Our target is a DUF1987 domain-containing protein from Bacteroidota: MENYSLEASPKTPEIKFDLKQGSLQIKGWSVPENALEFYIPLMDALDKYADIAKPTTKVNIELEYFNTSTSKSIMGVLKKLERIHNGGSEVTVNWHYDKDDEDMLQAMEDYKQVVNIPIQGIVIPDKN

Our starting binder is this nanobody, numbered sequentially along its chain: QVKLQQSGGGLVQPGGSLRLSCAASESFRGILAMGWYRQAPGNQRELVATITARGTIFYADSVKGRFTISRDNAKNTVYLQMNNLEPGDTAVYYCNLIRKIGRFDYSEYWGQGTQVTVSS

Modelled complex:
């Protein structure tokens, strides 16, 4: 059982998927030129994880900024997590957003309307 | 219009140091990132270092360990400390600021550029 990890770049997020622990972190900027191609390996890892899903699955979405094509890819990730949740793993999604980032908050609210897994907003406090 | 005022730069010998500064003319909300790019004659403009609003830092491989980017959020100012300079660092250095203007949209702003010359 192999974990999936990718280091962040200026245009693409860090991804750390620990299939043994049932944890997924997506952090940083997501403005890839080809979001579908970028996210395929994560989609494949989620499909493999679904067969061996842990009793709990913790997901942290810490995207600072993302483009429209990423928003479609995130929907795909959440749909696969929904299947995992419906299959018996207790999936929780922590959605991190900056205090004044109304767009990131609204994106979370939009996703909450179309998937049946718990998504919690976590406000990132101002550093100053 | 946001204006970016650059300072620093100049002529330095190999192994020397310089510090570049870039200040936004006014404070504004929605800063997504600030950073430094450079362009040598005959080359494309390339990323040197960037720092996001949340403080995530990226460096070009060619400058890692020699350059340090930092940001003063209260002053909307980004700095580039350049140590152990090499002739290959010779370029015009540009400050860059990225500001959100919509849910999935942003604007880029560029400083006037400053020349850094590393020669023996």
């Amino acid at each position: 059982m192999e974990n999936y990890s990718l280091e962040a770049s200026p245009k693409t997020p860090e991804i750390k998927f620990d299939l043994k622990q049932g944890s997924l972190q997506i952090k940083g900027w997501s403005v890839p030129e080809n979001a579908l191609e970028f996210y395929i390996p994560l989609m494949d890892a989620l499909d493999k994880y679904a067969d061996i899903a842990k009793p709990t699955t913790k997901v942290n979405i810490e995207l600072e900024y993302f483009n429209t094509s990423t928003s479609k890819s995130i929907m795909g990730v959440l749909k696969k997590l929904e299947r995992i949740h419906n299959g018996g793993s207790e999936v929780t999604v922590n959605w991190h957003y900056d205090k004044d980032d109304e767009d990131m908050l609204q994106a979370m609210e939009d996703y909450k309307q179309v998937v049946n897994i718990p998504i919690q907003g976590i406000v990132i406090p101002d550093k100053n | 219009q946001v204006k970016l005022q650059q300072s620093g730069g100049g002529l330095v010998q190999p192994g020397g140091s310089l510090r570049l500064s870039c200040a936004a003319s006014e404070s504004f909300r929605g800063i997504l990132a600030m950073g430094w790019y450079r362009q040598a004659p005959g080359n494309q403009r390339e990323l040197v270092a960037t720092i996001t609003a949340r403080g995530t830092i990226f460096y070009a491989d060619s400058v890692k360990g020699r350059f340090t980017i930092s940001r003063d959020n209260a002053k909307n100012t980004v700095y580039l400390q350049m140590n152990n300079l090499e002739p290959g660092d010779t370029a015009v250095y540009y400050c860059n600021l990225i500001r959100k203007i919509g849910r999935f949209d942003y604007s880029e702003y560029w400083g006037q550029g400053t020349q850094v010359t590393v020669s023996s």

The structures here are modelled, so take every effect on binding as a prediction rather than a measurement.

## Candidate 1: R103N

On this prediction, R103N in CDR3 would make binding weaker. The binder's arginine lies against the target's helical residues D103 and Q106 and forms a salt bridge with D110. Asparagine touches only D103, and the binder's neighbouring F104 loses target T68. A short, neutral side chain probably lacks the reach and charge for this acidic patch. Our template, the best design so far, remains the starting sequence.

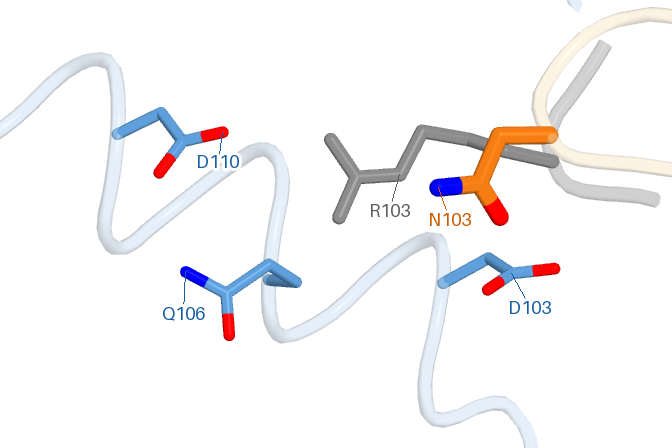
R103N, with the old side chain in gray, the new one in orange, and target D103, Q106 and D110 in blue. In every panel, a dashed line is a polar contact in that particular model; the discussion ignores those that don't recur across predictions.

## Candidate 2: G102P

Where G102P is made, one step back in CDR3, predicted affinity slips. Glycine and proline both merely graze target D103, so look at the neighbours. Binder R103 loses its packing against D103 and its salt bridge to D110, while binder F104 trades target N67 for D103 and M104. Proline may be forcing the loop into a less useful shape. We keep glycine.

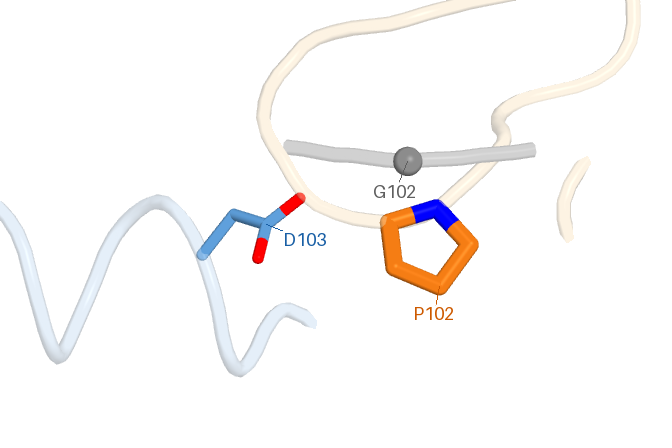
G102P beside target D103.

## Candidate 3: K100R

The computed comparison places K100R, also in CDR3, about level with the template. Lysine rests against target Y65 and pairs with D101. Arginine gives up Y65 but forms salt bridges to both D101 and D103, and binder F104 picks up target S71. The gains and the loss may simply cancel, and lysine stays.

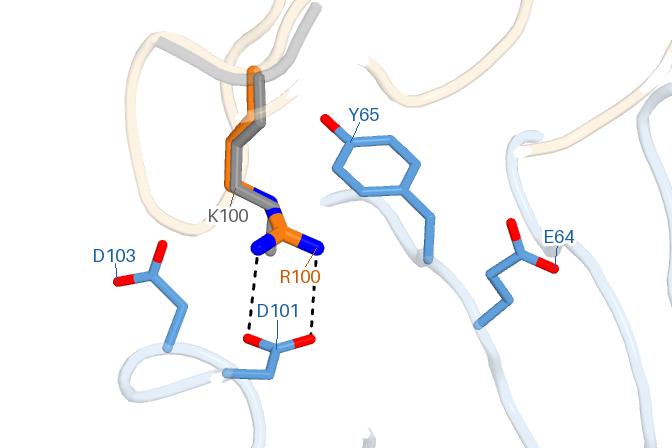
K100R with target E64, Y65, D101 and D103.

## Candidate 4: R54N

The R54N variant alters the template's CDR2, and it is predicted to be by far the weaker binder. Consider how much this arginine does: it hydrogen-bonds to the backbone of target E62 and L63, lies against E64 and I124, and forms a salt bridge with D98. With asparagine, the binder cannot be placed reliably, so we can only infer that these strands call for arginine's length and charge. R54 stays.

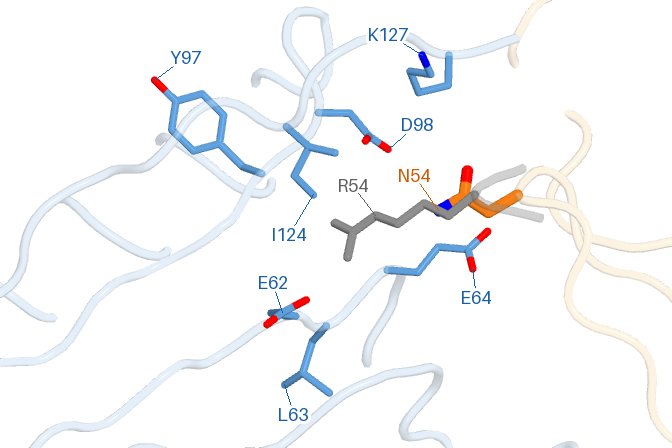
R54N among target residues including E62, L63, E64, D98 and I124.

## Candidate 5: F58T

F58T, also in CDR2, is expected to render the binder far less potent at binding. Phenylalanine covers A8, S9 and P10 in a target loop. The threonine variant yields no trustworthy arrangement to inspect, but a small polar side chain plausibly cannot stand in for that broad ring. The template is unchanged.

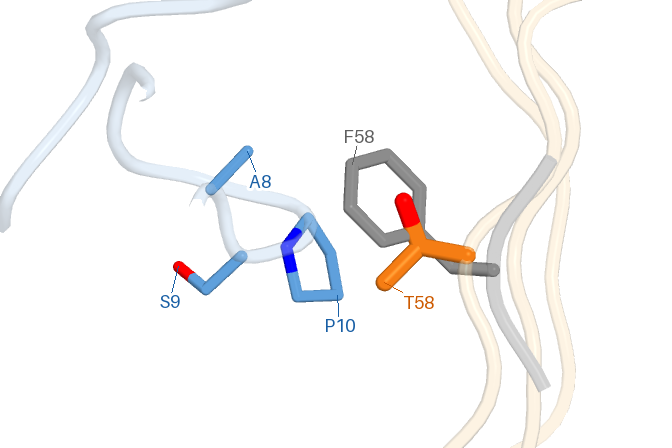
F58T beside target A8, S9 and P10.

## Candidate 6: F104Y

Back in CDR3, the prediction is that F104Y would make binding stronger. Tyrosine keeps phenylalanine's backbone hydrogen bond to target Y65 and its packing against F66, N67 and T68, and it also reaches S71. The added hydroxyl seems to extend a ring that already fits. This candidate becomes the template.

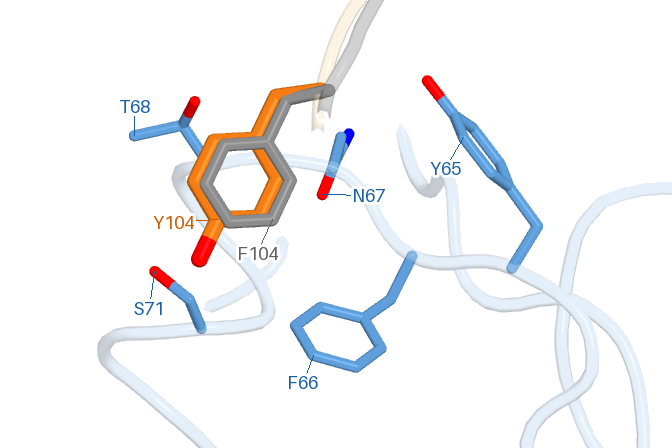
F104Y with target Y65, F66, N67, T68 and S71.

## Candidate 7: T52K

With T52K in CDR2, modelled affinity climbs sharply. Threonine touches target W29 and hydrogen-bonds to E64. Lysine keeps W29, drops the E64 bond, and reaches P10, both lying against it and hydrogen-bonding to its backbone. That new hold apparently outweighs the lost bond and some lost packing between binder R54 and target D98. We carry T52K forward alongside F104Y.

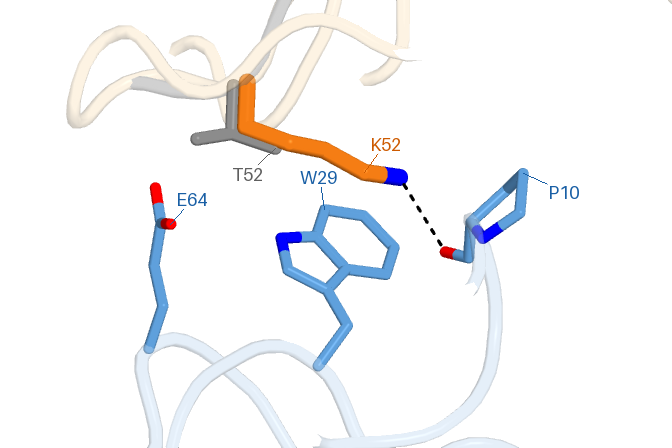
T52K with target P10, W29 and E64.

## Candidate 8: F58A

The calculation puts F58A in CDR2 far below the template. Alanine removes the ring that covers target A8, S9 and P10, and no dependable binding geometry emerges. A lone methyl group presumably leaves too little surface against that loop, so we set this replacement aside.

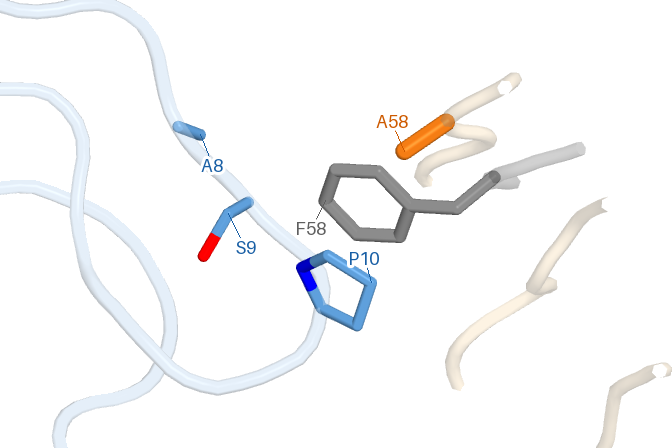
F58A beside target A8, S9 and P10.

## Candidate 9: R103L

Built from the template, the CDR3 variant R103L is predicted to be the weaker binder. Leucine still touches target D103, but the backbone hydrogen bond there is gone, along with the Q106 contact and the D110 salt bridge. A polar and a greasy replacement have now both fallen short, which suggests that this helix prefers a long, positive side chain. We keep arginine.

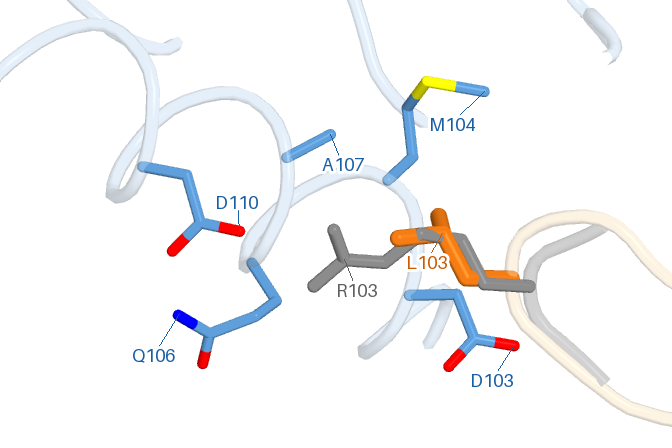
R103L with target D103, M104, Q106, A107 and D110.

## Candidate 10: F58M

F58M may, by this prediction, leave the binder much less potent at binding. Yet methionine touches the same target residues as phenylalanine: A8, S9 and P10. Elsewhere, binder A53 loses its backbone hydrogen bond to target E64, while binder K100 and Y106 gain target Y65 and V31, respectively. These contacts don't readily explain so large a drop; perhaps a flexible chain is a poor substitute for a flat ring. The template stands.

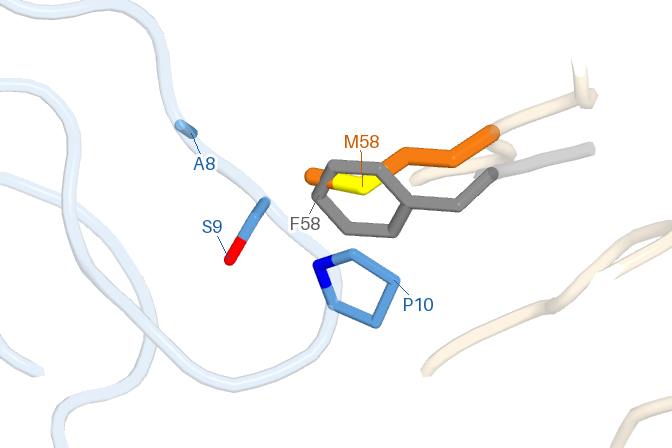
F58M beside target A8, S9 and P10.

## Candidate 11: Y104R

As modelled, Y104R in CDR3 would weaken binding. Arginine preserves the backbone hydrogen bond to target Y65 and the contacts with F66 and N67, but it lets go of T68 and S71. An aromatic ring appears to fill this spot better, and tyrosine stays.

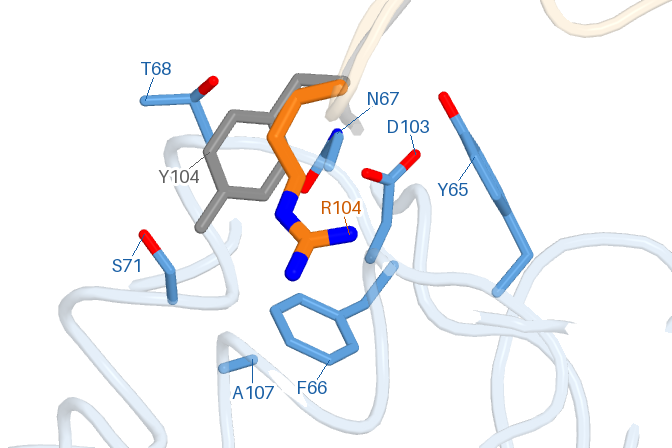
Y104R among target residues including Y65, F66, N67, T68 and S71.

## Candidate 12: Y106R

Where Y106R is made, further along CDR3, computed affinity rises. Tyrosine touches only target Y65, whereas arginine lies against both Y65 and V31. Notice that no salt bridge appears, so the benefit may come from reach more than charge. Y106R joins the template.

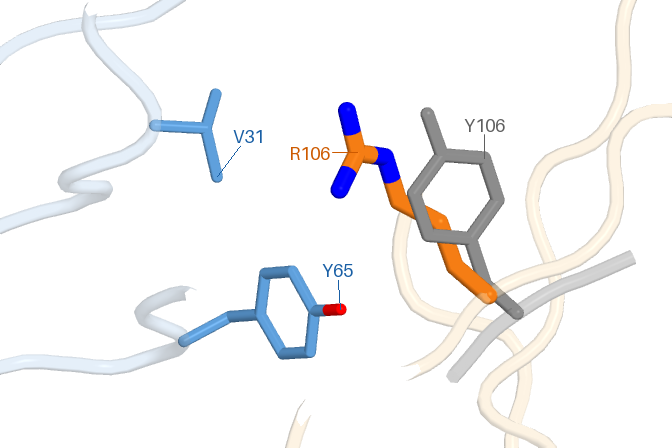
Y106R with target V31 and Y65.

## Candidate 13: F58W

The prediction ranks F58W in CDR2 below the template. Tryptophan holds on to target P10 but loses A8 and S9. The setback is milder than with threonine, alanine or methionine, suggesting that an aromatic ring helps but that this larger one fits the loop less well. We keep phenylalanine.

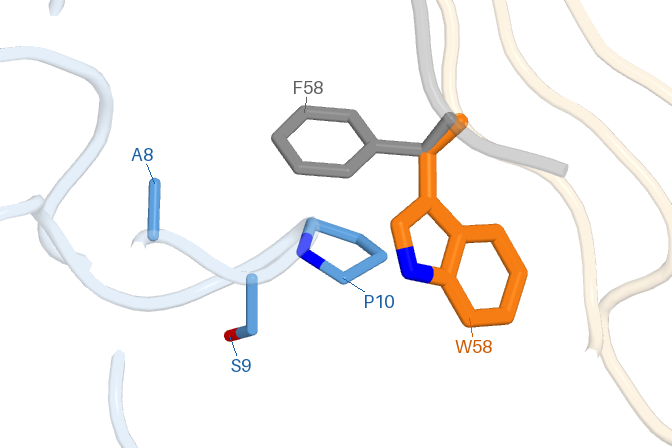
F58W beside target A8, S9 and P10.

## Candidate 14: K52A

The K52A variant, made in the template's CDR2, is expected to be much the weaker binder. Lysine's hydrogen bond and packing at target P10 disappear, and alanine only brushes W29 and E64. The binder's framework residue L47 loses P10 as well. As with threonine, the side chain is probably too short to span W29 and P10. Lysine stays.

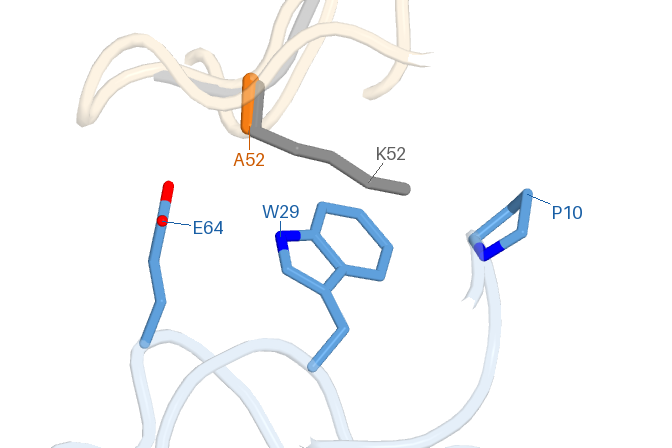
K52A with target P10, W29 and E64.

## Candidate 15: F58E

F58E in CDR2 is predicted to make the binder far less potent at binding. Where phenylalanine covers target A8 through P10, glutamate scarcely meets P10. The disruption spreads: binder L47 and K52 stop packing against P10, and binder D105 loses its backbone hydrogen bond to target Y65. A carboxylate is likely a poor partner for this uncharged stretch, and we keep the template.

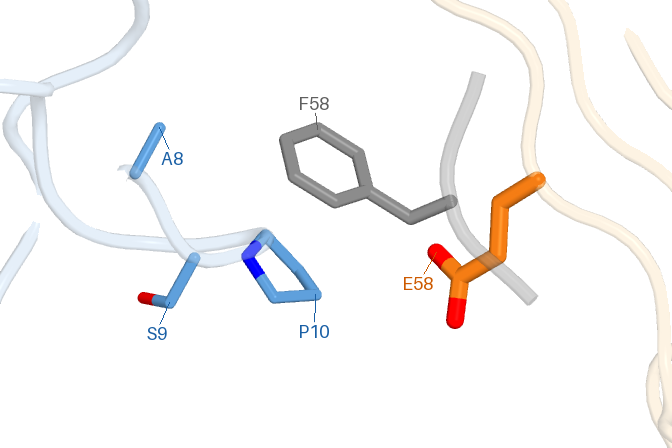
F58E beside target A8, S9 and P10.

## What this target wants

Our best design is candidate 12, which carries T52K, F104Y and Y106R. Its interface is modelled with confidence, and it is predicted to bind far better than the starting nanobody.

Here is its sequence: QVKLQQSGGGLVQPGGSLRLSCAASESFRGILAMGWYRQAPGNQRELVATIKARGTIFYADSVKGRFTISRDNAKNTVYLQMNNLEPGDTAVYYCNLIRKIGRYDRSEYWGQGTQVTVSS

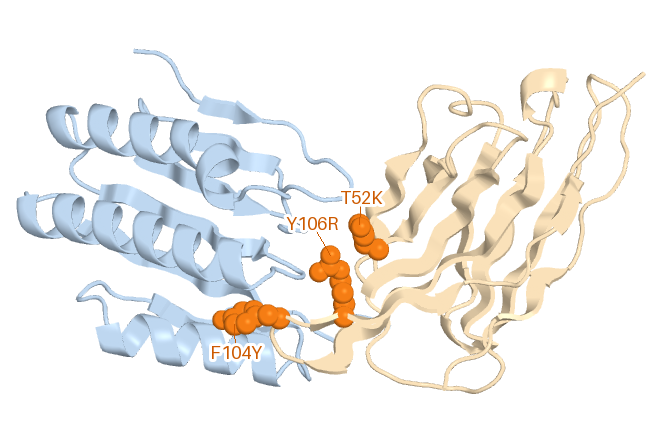
The whole final complex, with the target in pale blue, the binder in pale orange, and the T52K, F104Y and Y106R side chains as orange spheres.

So what do the predictions favor? The largest effects lie in the binder's CDR2. There they favor lysine at 52 to span target W29 and P10, arginine at 54 to engage the strand backbone and D98, and phenylalanine at 58 to cover A8 through P10.

In CDR3, they favor arginine at 103 facing target D110, tyrosine at 104 reaching T68 and S71, and arginine at 106 against V31 and Y65. Either lysine or arginine serves at binder position 100, opposite target D101.

They argue against proline at 102, shorter neutral side chains at 52, 54 or 103, and trading the ring at 104 for arginine. At 58, small, flexible, acidic and bulkier replacements all fare worse, even methionine with its matching contacts, so the predictions favor leaving that phenylalanine in place.